# Fitting an antibody around a tryptophan and its acidic neighbors

A tryptophan on a loop of the target, a DUF4326 domain-containing protein from Streptomyces, sat between the heavy and light chains of the starting antibody Fv. Every structure and binding outcome here was computed, and none was measured.

Target sequence: MTTEPRRIQRRRTPGWTLANATANPNGAVIVSRPSRFGNPFTIADAIEAEMGEPRSACAANYAEWLRVGTEGGWYEETYRIGRQVFDRRRILADLHTLRGKDLACTCPLPEPGQPDHCHAAVLLELARKEPTP

Starting design: VH: QVQLQQSGPELVRPGVSVKISCKGSGHTSTSKPSHWVRQSHVKSLEWIGVINSDDGKTNYNQRFKGKATMTVDKSSSTAYLELARLTSEDSAIYYCSRGHIQIPHALEYWGQGTTLTVSS VL: DIMLTQSPLSLPVSLGDQASISCRSSQGPLHSDGYIYREWYLQKPGQSPKLLIYKLSNRFSGVPDRFSGSGSGTDFILKISRVEAEDLGVYYCFQALGNQATFGGGTKLEIK

Co-folded model of the target and the binder:
């Protein structure tokens, strides 16, 4: 059994549980909406904008948003999707809680050897860089 | 669809200030940066600056520092541009613009423009 | 301050011609600390500018495939493979770099 954190697919099927989906002894966290770690750059908006690769575009925007925030003048600190507010500062402050854990999102898993076009992959990379307590 | 509605034309004397509004509506998030751009016959399009609606942070084109002041009312999705100490060189059409959430660095949505005439 | 120099300032064409509009930035295209975003806009008489190309070469939604963007170094180019009447107007290049943005001076595409 490896302790290397992985991206796992959250499913809505009966009987699926986070505990049964992970083999990671450190556990797993759901990071799809409505989690505070959810991606405010939605697939629906990417499709409306006719992005050629909607999932890739959403993941790329999530990564850049967390990296630069309002410094470039192109992103906001927060985004509202429905009643929920996604706060960049809160996500960054809470990244340490994800370190070492599997991260679950509804996005399909990539084929072996292919990039994972999911914001959960962005979070895995960022959480890996968090300081050891 | 996102629509940006600007306040009406202004005809003013030199030396005064004006405040132009830009109200957003439609299928928009409540938090989008607002850009201001002016267009004159001589100088064409000039980017004035950007204001973030969430925290009010501004980035100005250096050429407009001291001339332009941007503010935002987050609750009404309205951005404002105030222009001070007007001269005839400030006569132009002033546009507001906002990016699409998935193309935030592009000026995708534009208002209809506000014509400012400064009569000397 | 970043300057964008467009050429030509006026481009007379016949319908069906290929058109090419260039834009040159006074500052290099890549910087170790940030991304450079390069775009093209079309403004028709009495209208607001309209996005055509974003991120150098990506056509915005609804933009015909006769429009293409490319570039390298400090230069970027908009090409129209077969000009149609609806393509007439003033084209502006645009660059966003860090917290600053700049428009080019414009190129009027018009009938000979």
């Amino acid at each position: 059994m490896t302790t290397e954190p992985r991206r796992i697919q959250r499913r809505r099927t009966p009987g699926w549980t986070l505990a049964n989906a992970t083999a990671n002894p450190n556990g797993a966290v759901i990071v799809s909406r409505p989690s505070r770690f959810g991606n405010p750059f939605t697939i629906a908006d990417a499709i409306e904008a006719e992005m050629g690769e909607p999932r890739s575009a959403c993941a790329a925007n999530y990564a850049e948003w967390l990296r630069v925030g309002t410094e470039g003048g192109w992103y906001e600190e927060t985004y509202r999707i429905g009643r929920q507010v996604f706060d960049r500062r809160r996500i960054l402050a809470d990244l340490h809680t994800l370190r070492g854990k599997d991260l679950a999102c509804t996005c399909p898993l990539p084929e072996p050897g292919q990039p994972d076009h999911c914001h959960a992959a962005v979070l895995l990379e960022l959480a890996r860089k968090e300081p050891t307590p | 669809q996102v629509q940006l509605q600007q306040s009406g034309p202004e005809l003013v004397r030199p030396g005064v200030s004006v405040k132009i509004s830009c109200k957003g509506s439609g299928h928009t998030s409540t938090s989008k940066p607002s850009h201001w751009v002016r267009q004159s016959h001589v100088k064409s399009l000039e980017w004035i600056g950007v204001i973030n609606s969430d925290d009010g942070k501004t980035n100005y084109n250096q050429r407009f520092k001291g001339k332009a002041t941007m503010t935002v009312d987050k609750s009404s999705s309205t951005a404002y541009l105030e222009l001070a100490r007007l001269t005839s060189e400030d006569s132009a059409i002033y546009y507001c613009s906002r990016g699409h959430i998935q193309i935030p660095h592009a000026l995708e949505y534009w208002g209809q423009g506000t014509t400012l005439t400064v009569s000397s | 301050d970043i300057m964008l120099t467009q050429s030509p300032l006026s481009l007379p064409v016949s319908l069906g011609d290929q058109a090419s509009i260039s834009c040159r930035s006074s500052q290099g295209p890549l910087h170790s600390d940030g991304y450079i975003y390069r775009e093209w806009y079309l403004q028709k008489p009495g209208q607001s500018p309209k996005l055509l190309i974003y991120k150098l070469s990506n056509r915005f939604s609804g933009v015909p495939d006769r429009f293409s963007g490319s570039g390298s170094g400090t230069d970027f180019i908009l090409k129209i493979s077969r000009v149609e009447a609806e393509d007439l107007g003033v084209y502006y290049c645009f660059q966003a770099l860090g917290n600053q943005a700049t428009f080019g001076g414009g190129t009027k595409l018009e009938i000979k």

Numbering runs sequentially along each chain, not by an antibody scheme. Antibody residues are marked heavy or light, and unmarked residues belong to the target.

That tryptophan, W74, touched heavy H35 and H105 and light A96, G98 and A101. Nearby, CDR-H2 met the target's acidic E71 and E76, while CDR-H3 lay against helices carrying D45 and N61. Each round applied substitutions to the working design, the best one so far.

## The tryptophan loop and its surroundings

Round 1 combined heavy S31T and heavy H35M, and predicted binding was weaker. In CDR-H1, the methionine packed against W74 as the histidine had, while the threonine lost the serine's faint contact with E76 and Y79. A flat ring may suit the tryptophan better than a flexible chain, but either substitution could have been responsible.

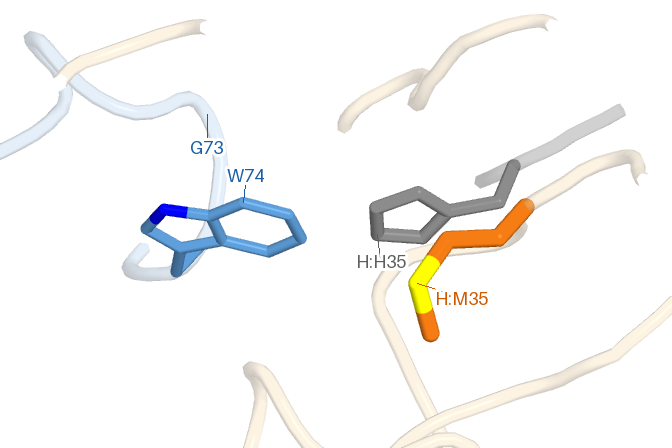
Heavy H35M beside target G73 and W74, with the old side chain gray, the new one orange and target residues blue. Here and below, any dashes link polar atoms that lie close in one sampled model; only those that persist from model to model count as bonds in the text.

With heavy Q102Y and light G98W, round 2 underperformed badly in silico. The CDR-H3 glutamine had hydrogen-bonded to N61 and the T42 backbone, and the CDR-L3 glycine had bonded to W74 through its own backbone. The variant could not be placed reliably on the target, so crowding by the large rings was only a plausible guess.

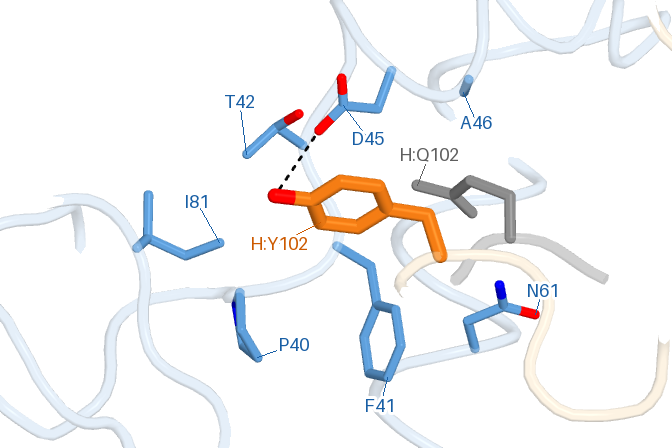
Heavy Q102Y with target F41, T42, D45, A46 and N61.

Round 3 tried heavy K57A and light Y54S, and the modelled interaction got much weaker. Alanine in CDR-H2 gave up the lysine's salt bridge to E71 and its hydrogen bond to the T70 backbone. The framework tyrosine had only grazed M51, and serine made no lasting contact. Elsewhere, light Y35 left R67 and light Y37 lost its hydrogen bond to E64.

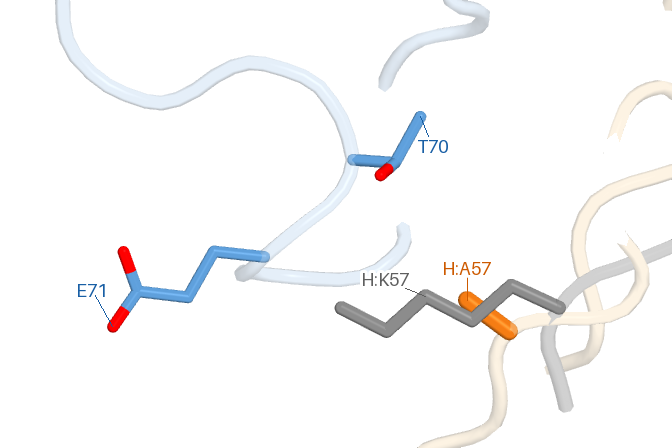
Heavy K57A next to target T70 and E71.

Heavy S53T, heavy K57L and light N99Q left predicted binding about the same in round 4. The substituted heavy positions lost their bonds to E76, T70 and E71. However, the antibody shifted, the new CDR-L3 glutamine bonded to the G73 backbone and packed against W74, and heavy H27 and T30 reached E48. These gains may have offset the losses. The variant was not kept.

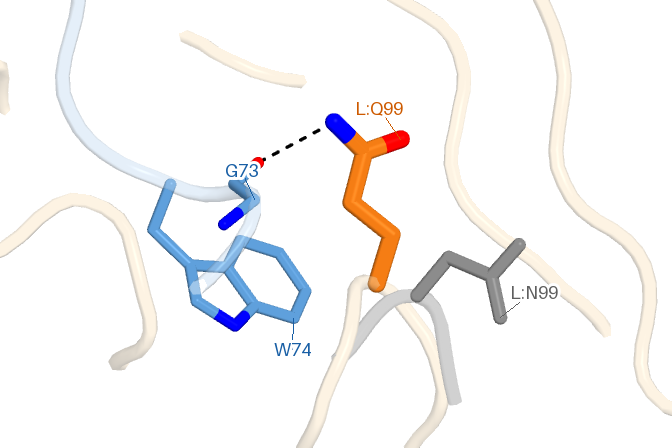
Light N99Q near target G73 and W74, with the old binder laid onto the new pose.

## CDR-H3 and the target's helices

Round 5 brought heavy S29G, heavy I101F and light Y35F, which performed much like the working design in silico and were set aside. The isoleucine had touched F41, D45 and Y79, whereas phenylalanine kept only D45, and neighboring heavy H100 lost its packing. Light position 35 traded E64 and R67 for V68, and the glycine merely brushed the target. The contacts did not explain why these losses cost so little.

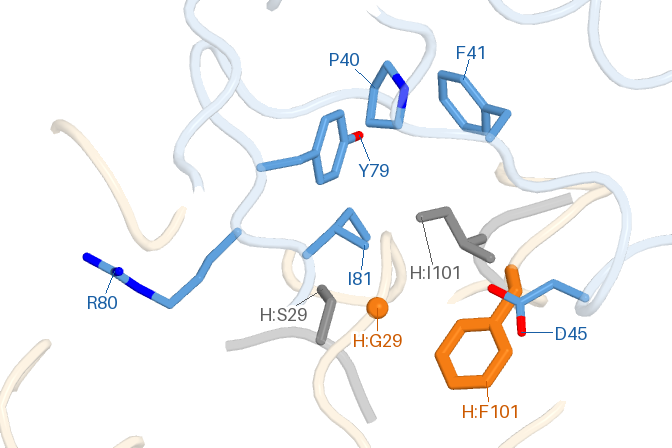
Heavy I101F and heavy S29G with target F41, D45, Y79, R80 and I81.

In round 6, heavy P104W with light F94W was predicted to destabilize the complex. The proline had rested on Y75, and its replacement added hydrogen bonds to N61 and Y75 and packing against E64 and W74. Yet heavy H105 and light position 94 both lost touch with W74. The bulky ring may have made its contacts at the expense of the loop's fit.

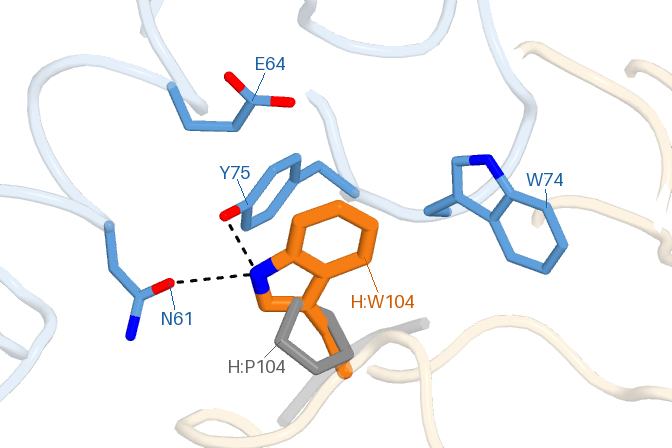
Heavy P104W among target N61, E64, W74 and Y75.

Round 7 paired heavy H100E with light G98I, and the result was expected to be a far weaker binder. No trustworthy pose emerged. The histidine had lain against D45 and A49, where glutamate would risk repelling the aspartate. Alternatively, light position 98 may have had no room beside W74 for a large side chain, which would also fit round 2.

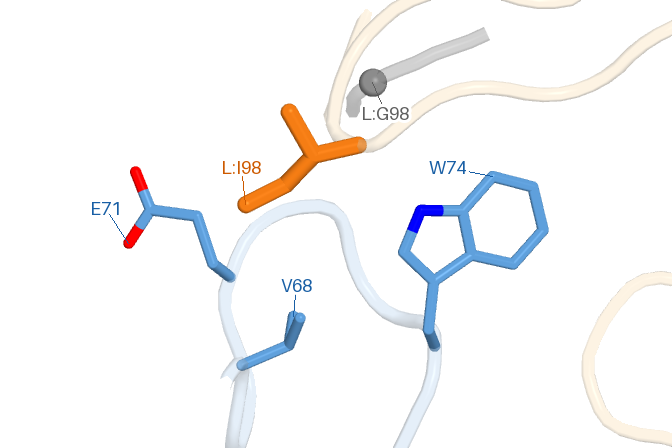
Light G98I with target V68, E71 and W74.

After heavy S53R, D54N and P104L in round 8, predicted binding was much weaker. In CDR-H2, arginine lost the serine's hydrogen bonds to E76, although asparagine still bonded to E76 and T78. Leucine preserved the proline's contact with Y75, but heavy H100 came away from D45 and A49, suggesting that both loops had been disturbed.

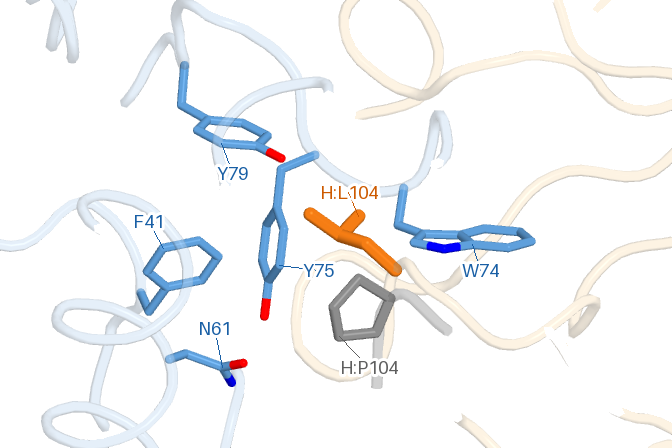
Heavy P104L with target F41, N61, W74, Y75 and Y79.

Round 9 repeated heavy P104L alongside heavy T30S, and it underperformed in silico. The threonine had only skimmed R80. Leucine touched both W74 and Y75, while light Y35 lost R67. Extra contact at heavy position 104 had again brought no benefit, hinting that proline mattered because its ring restrains the backbone.

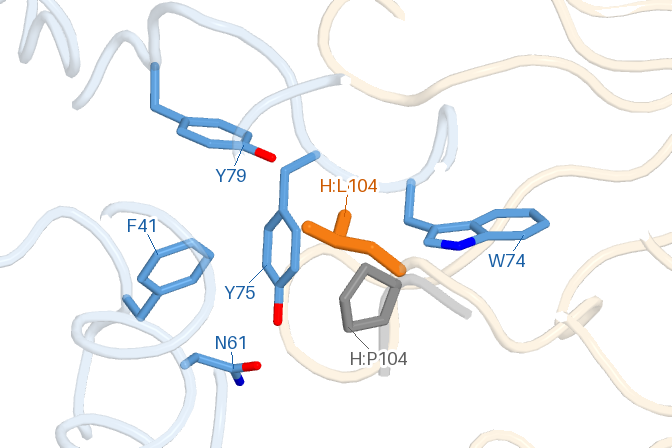
Heavy P104L in round 9, shown with target N61, W74 and Y75.

Round 10 introduced heavy S29T and heavy Q102M, and the modelled interaction got stronger. Methionine gave up the glutamine's side-chain hydrogen bonds but kept the backbone bond to N61. Its packing extended beyond D45 and A46 to F41, M51, A57, C58 and N61, a largely nonpolar pocket that probably suited a flexible, greasy side chain. Heavy H100 also gained a hydrogen bond to E48. The threonine made no stable contact, leaving methionine the likelier contributor, and both entered the working design.

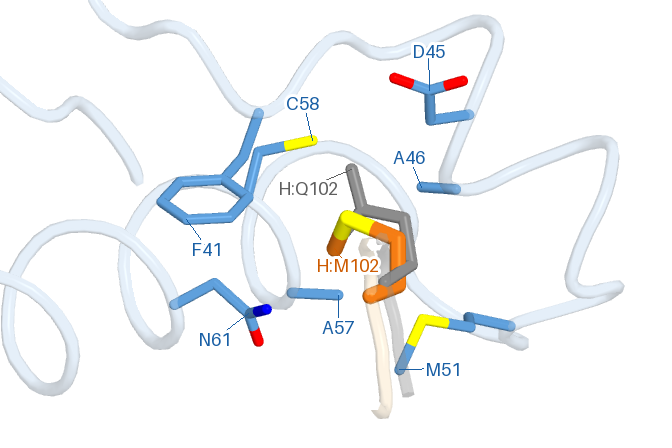
Heavy Q102M among target F41, D45, A46, M51, A57, C58 and N61.

## The heavy-chain loops along the acidic surface

Heavy N52F and light D33Y, in round 11, were predicted to stabilize the complex. Where the CDR-H2 asparagine had made only glancing contact, phenylalanine packed against T70, W74, Y75 and E76, plausibly filling spare room. Heavy V50 also reached W74. The new tyrosine had no lasting partner, though removing an aspartate near an acidic target could have helped. Both substitutions were carried forward.

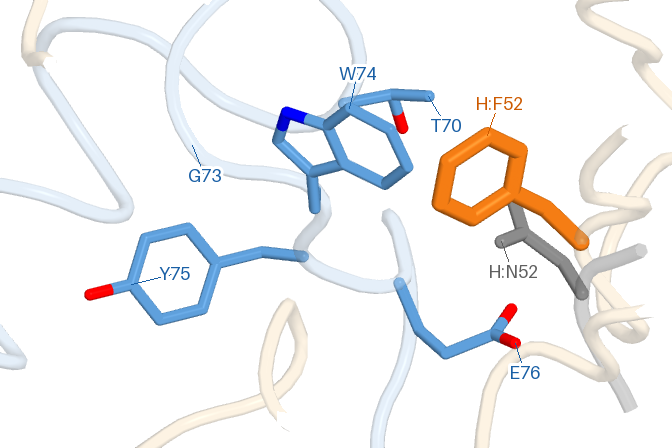
Heavy N52F beside target T70, G73, W74, Y75 and E76.

Round 12 tested heavy F52H and S53L, and predicted binding weakened. Histidine hydrogen-bonded to E76 and the G73 backbone but lacked the phenylalanine's packing against T70 and Y75. Leucine lost the serine's bonds to E76, and heavy D54 lost a salt bridge to R89. The new polar contacts apparently did not cover these costs.

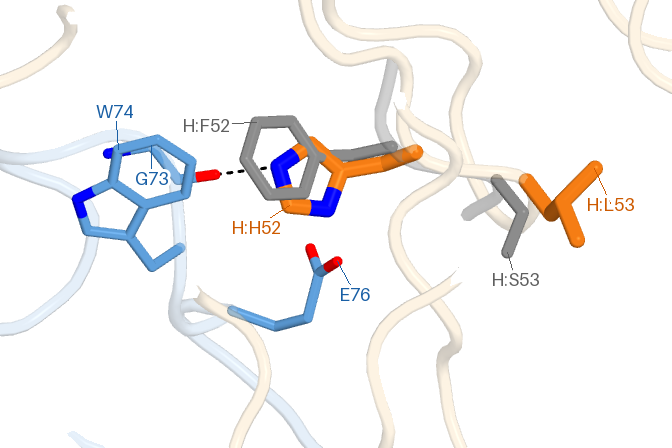
Heavy F52H and S53L with target G73, W74 and E76, the old binder superimposed on the new pose.

With heavy T30R and I103L in round 13, the modelled interaction hardly changed. Arginine kept the threonine's bond to the R80 backbone and added one to the P40 backbone, plus a salt bridge to D45. Leucine, like isoleucine, only grazed M51. Meanwhile heavy V50 and H105 lost W74, perhaps cancelling the gains, and the working design stayed as it was.

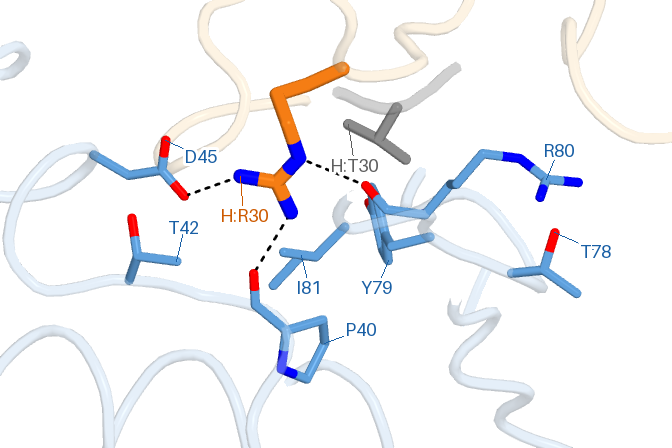
Heavy T30R with target P40, D45, Y79 and R80.

Round 14 combined heavy T29K, P33I and I101K, and it outperformed the working design in silico. Heavy K101 retained the isoleucine's packing against F41, D45 and Y79, adding a salt bridge to D45 and a hydrogen bond to the P40 backbone. Lysine's hydrocarbon stem and charged tip seemed well matched to this aromatic and acidic patch.

In CDR-H1, heavy I33 kept the proline's contact with E76 and also reached W74, while heavy K29 found no steady partner. Heavy H27 gained E48, although heavy F52 lost Y75 and E76. All three substitutions were kept, with their separate contributions unresolved.

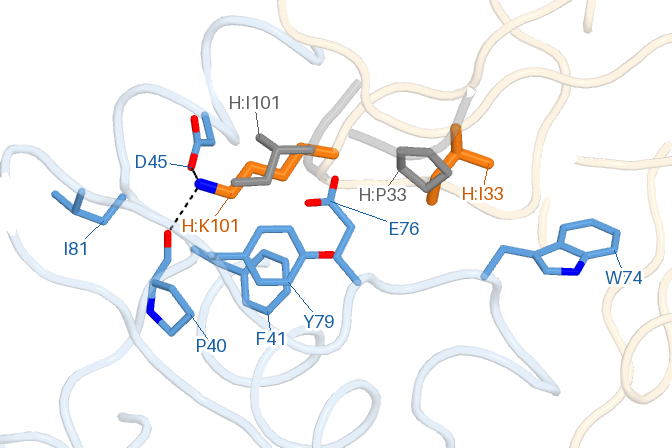
Heavy I101K and P33I with target P40, F41, D45, W74, E76 and Y79.

Round 15 made heavy K57S and light Y33W, giving what was expected to be a weaker binder. Serine lost the lysine's hydrogen bond to T70 and salt bridge to E71, and light N99 lost its backbone bond to E71. Neither aromatic residue at light position 33 engaged the target steadily, so the missing lysine was the more likely cause.

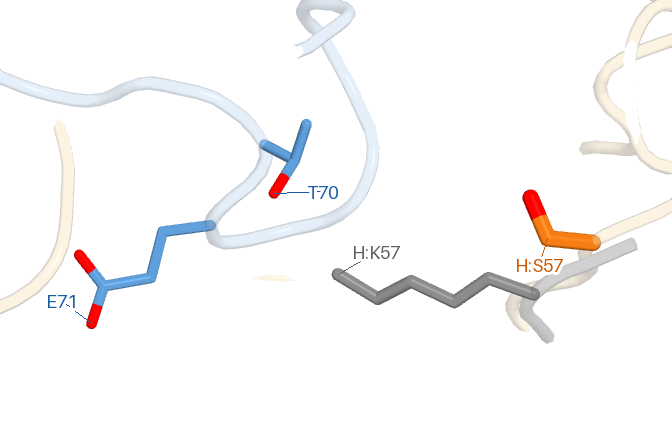
Heavy K57S next to target T70 and E71.

## The whole interface

The best design came from round 14, and its predicted binding was far stronger than at the start, with a confidently modelled interface. It carried heavy S29K, P33I, N52F, I101K and Q102M, plus light D33Y.

Final design: VH: QVQLQQSGPELVRPGVSVKISCKGSGHTKTSKISHWVRQSHVKSLEWIGVIFSDDGKTNYNQRFKGKATMTVDKSSSTAYLELARLTSEDSAIYYCSRGHKMIPHALEYWGQGTTLTVSS VL: DIMLTQSPLSLPVSLGDQASISCRSSQGPLHSYGYIYREWYLQKPGQSPKLLIYKLSNRFSGVPDRFSGSGSGTDFILKISRVEAEDLGVYYCFQALGNQATFGGGTKLEIK

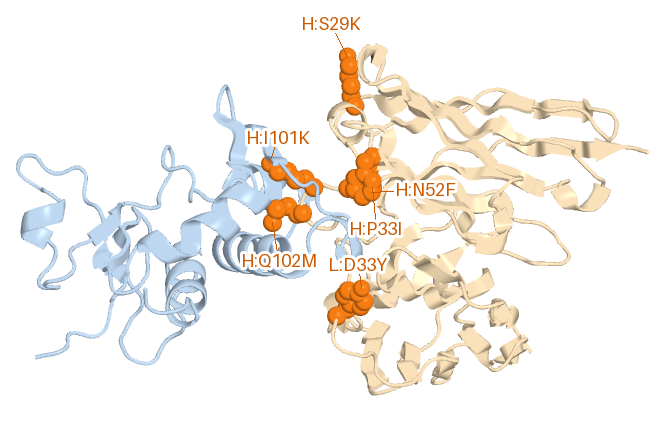
The final complex, with the target pale blue, the binder pale orange and side chains that differ from the start as orange spheres.

Substitutions always came in groups, so each preference below is an inference. The predictions favored a mostly nonpolar enclosure for W74, built from heavy I33, H35, W47, V50, F52 and P104 and light A96 and A101. They also favored a flexible hydrophobic side chain, heavy M102, in the pocket lined by F41, M51, A57 and C58.

Around those anchors, the target's acids were best met by well-placed positive charges and hydrogen-bond donors: heavy K101 at D45, heavy K57 at E71, heavy H27 and H100 at E48, and light Y37 and K55 at E64. An added salt bridge was no guarantee, as the variant with heavy R30 showed.

The predictions argued against replacing heavy P104 with larger residues, adding bulk at light G98, or placing an acid at heavy position 100 or a tyrosine at heavy position 102. Losing the polar contacts of heavy K57 or S53 by substitution was tolerated only when a shifted pose brought new ones. Overall, they favored filling the nonpolar spaces and pairing the acids while leaving that proline and glycine in place.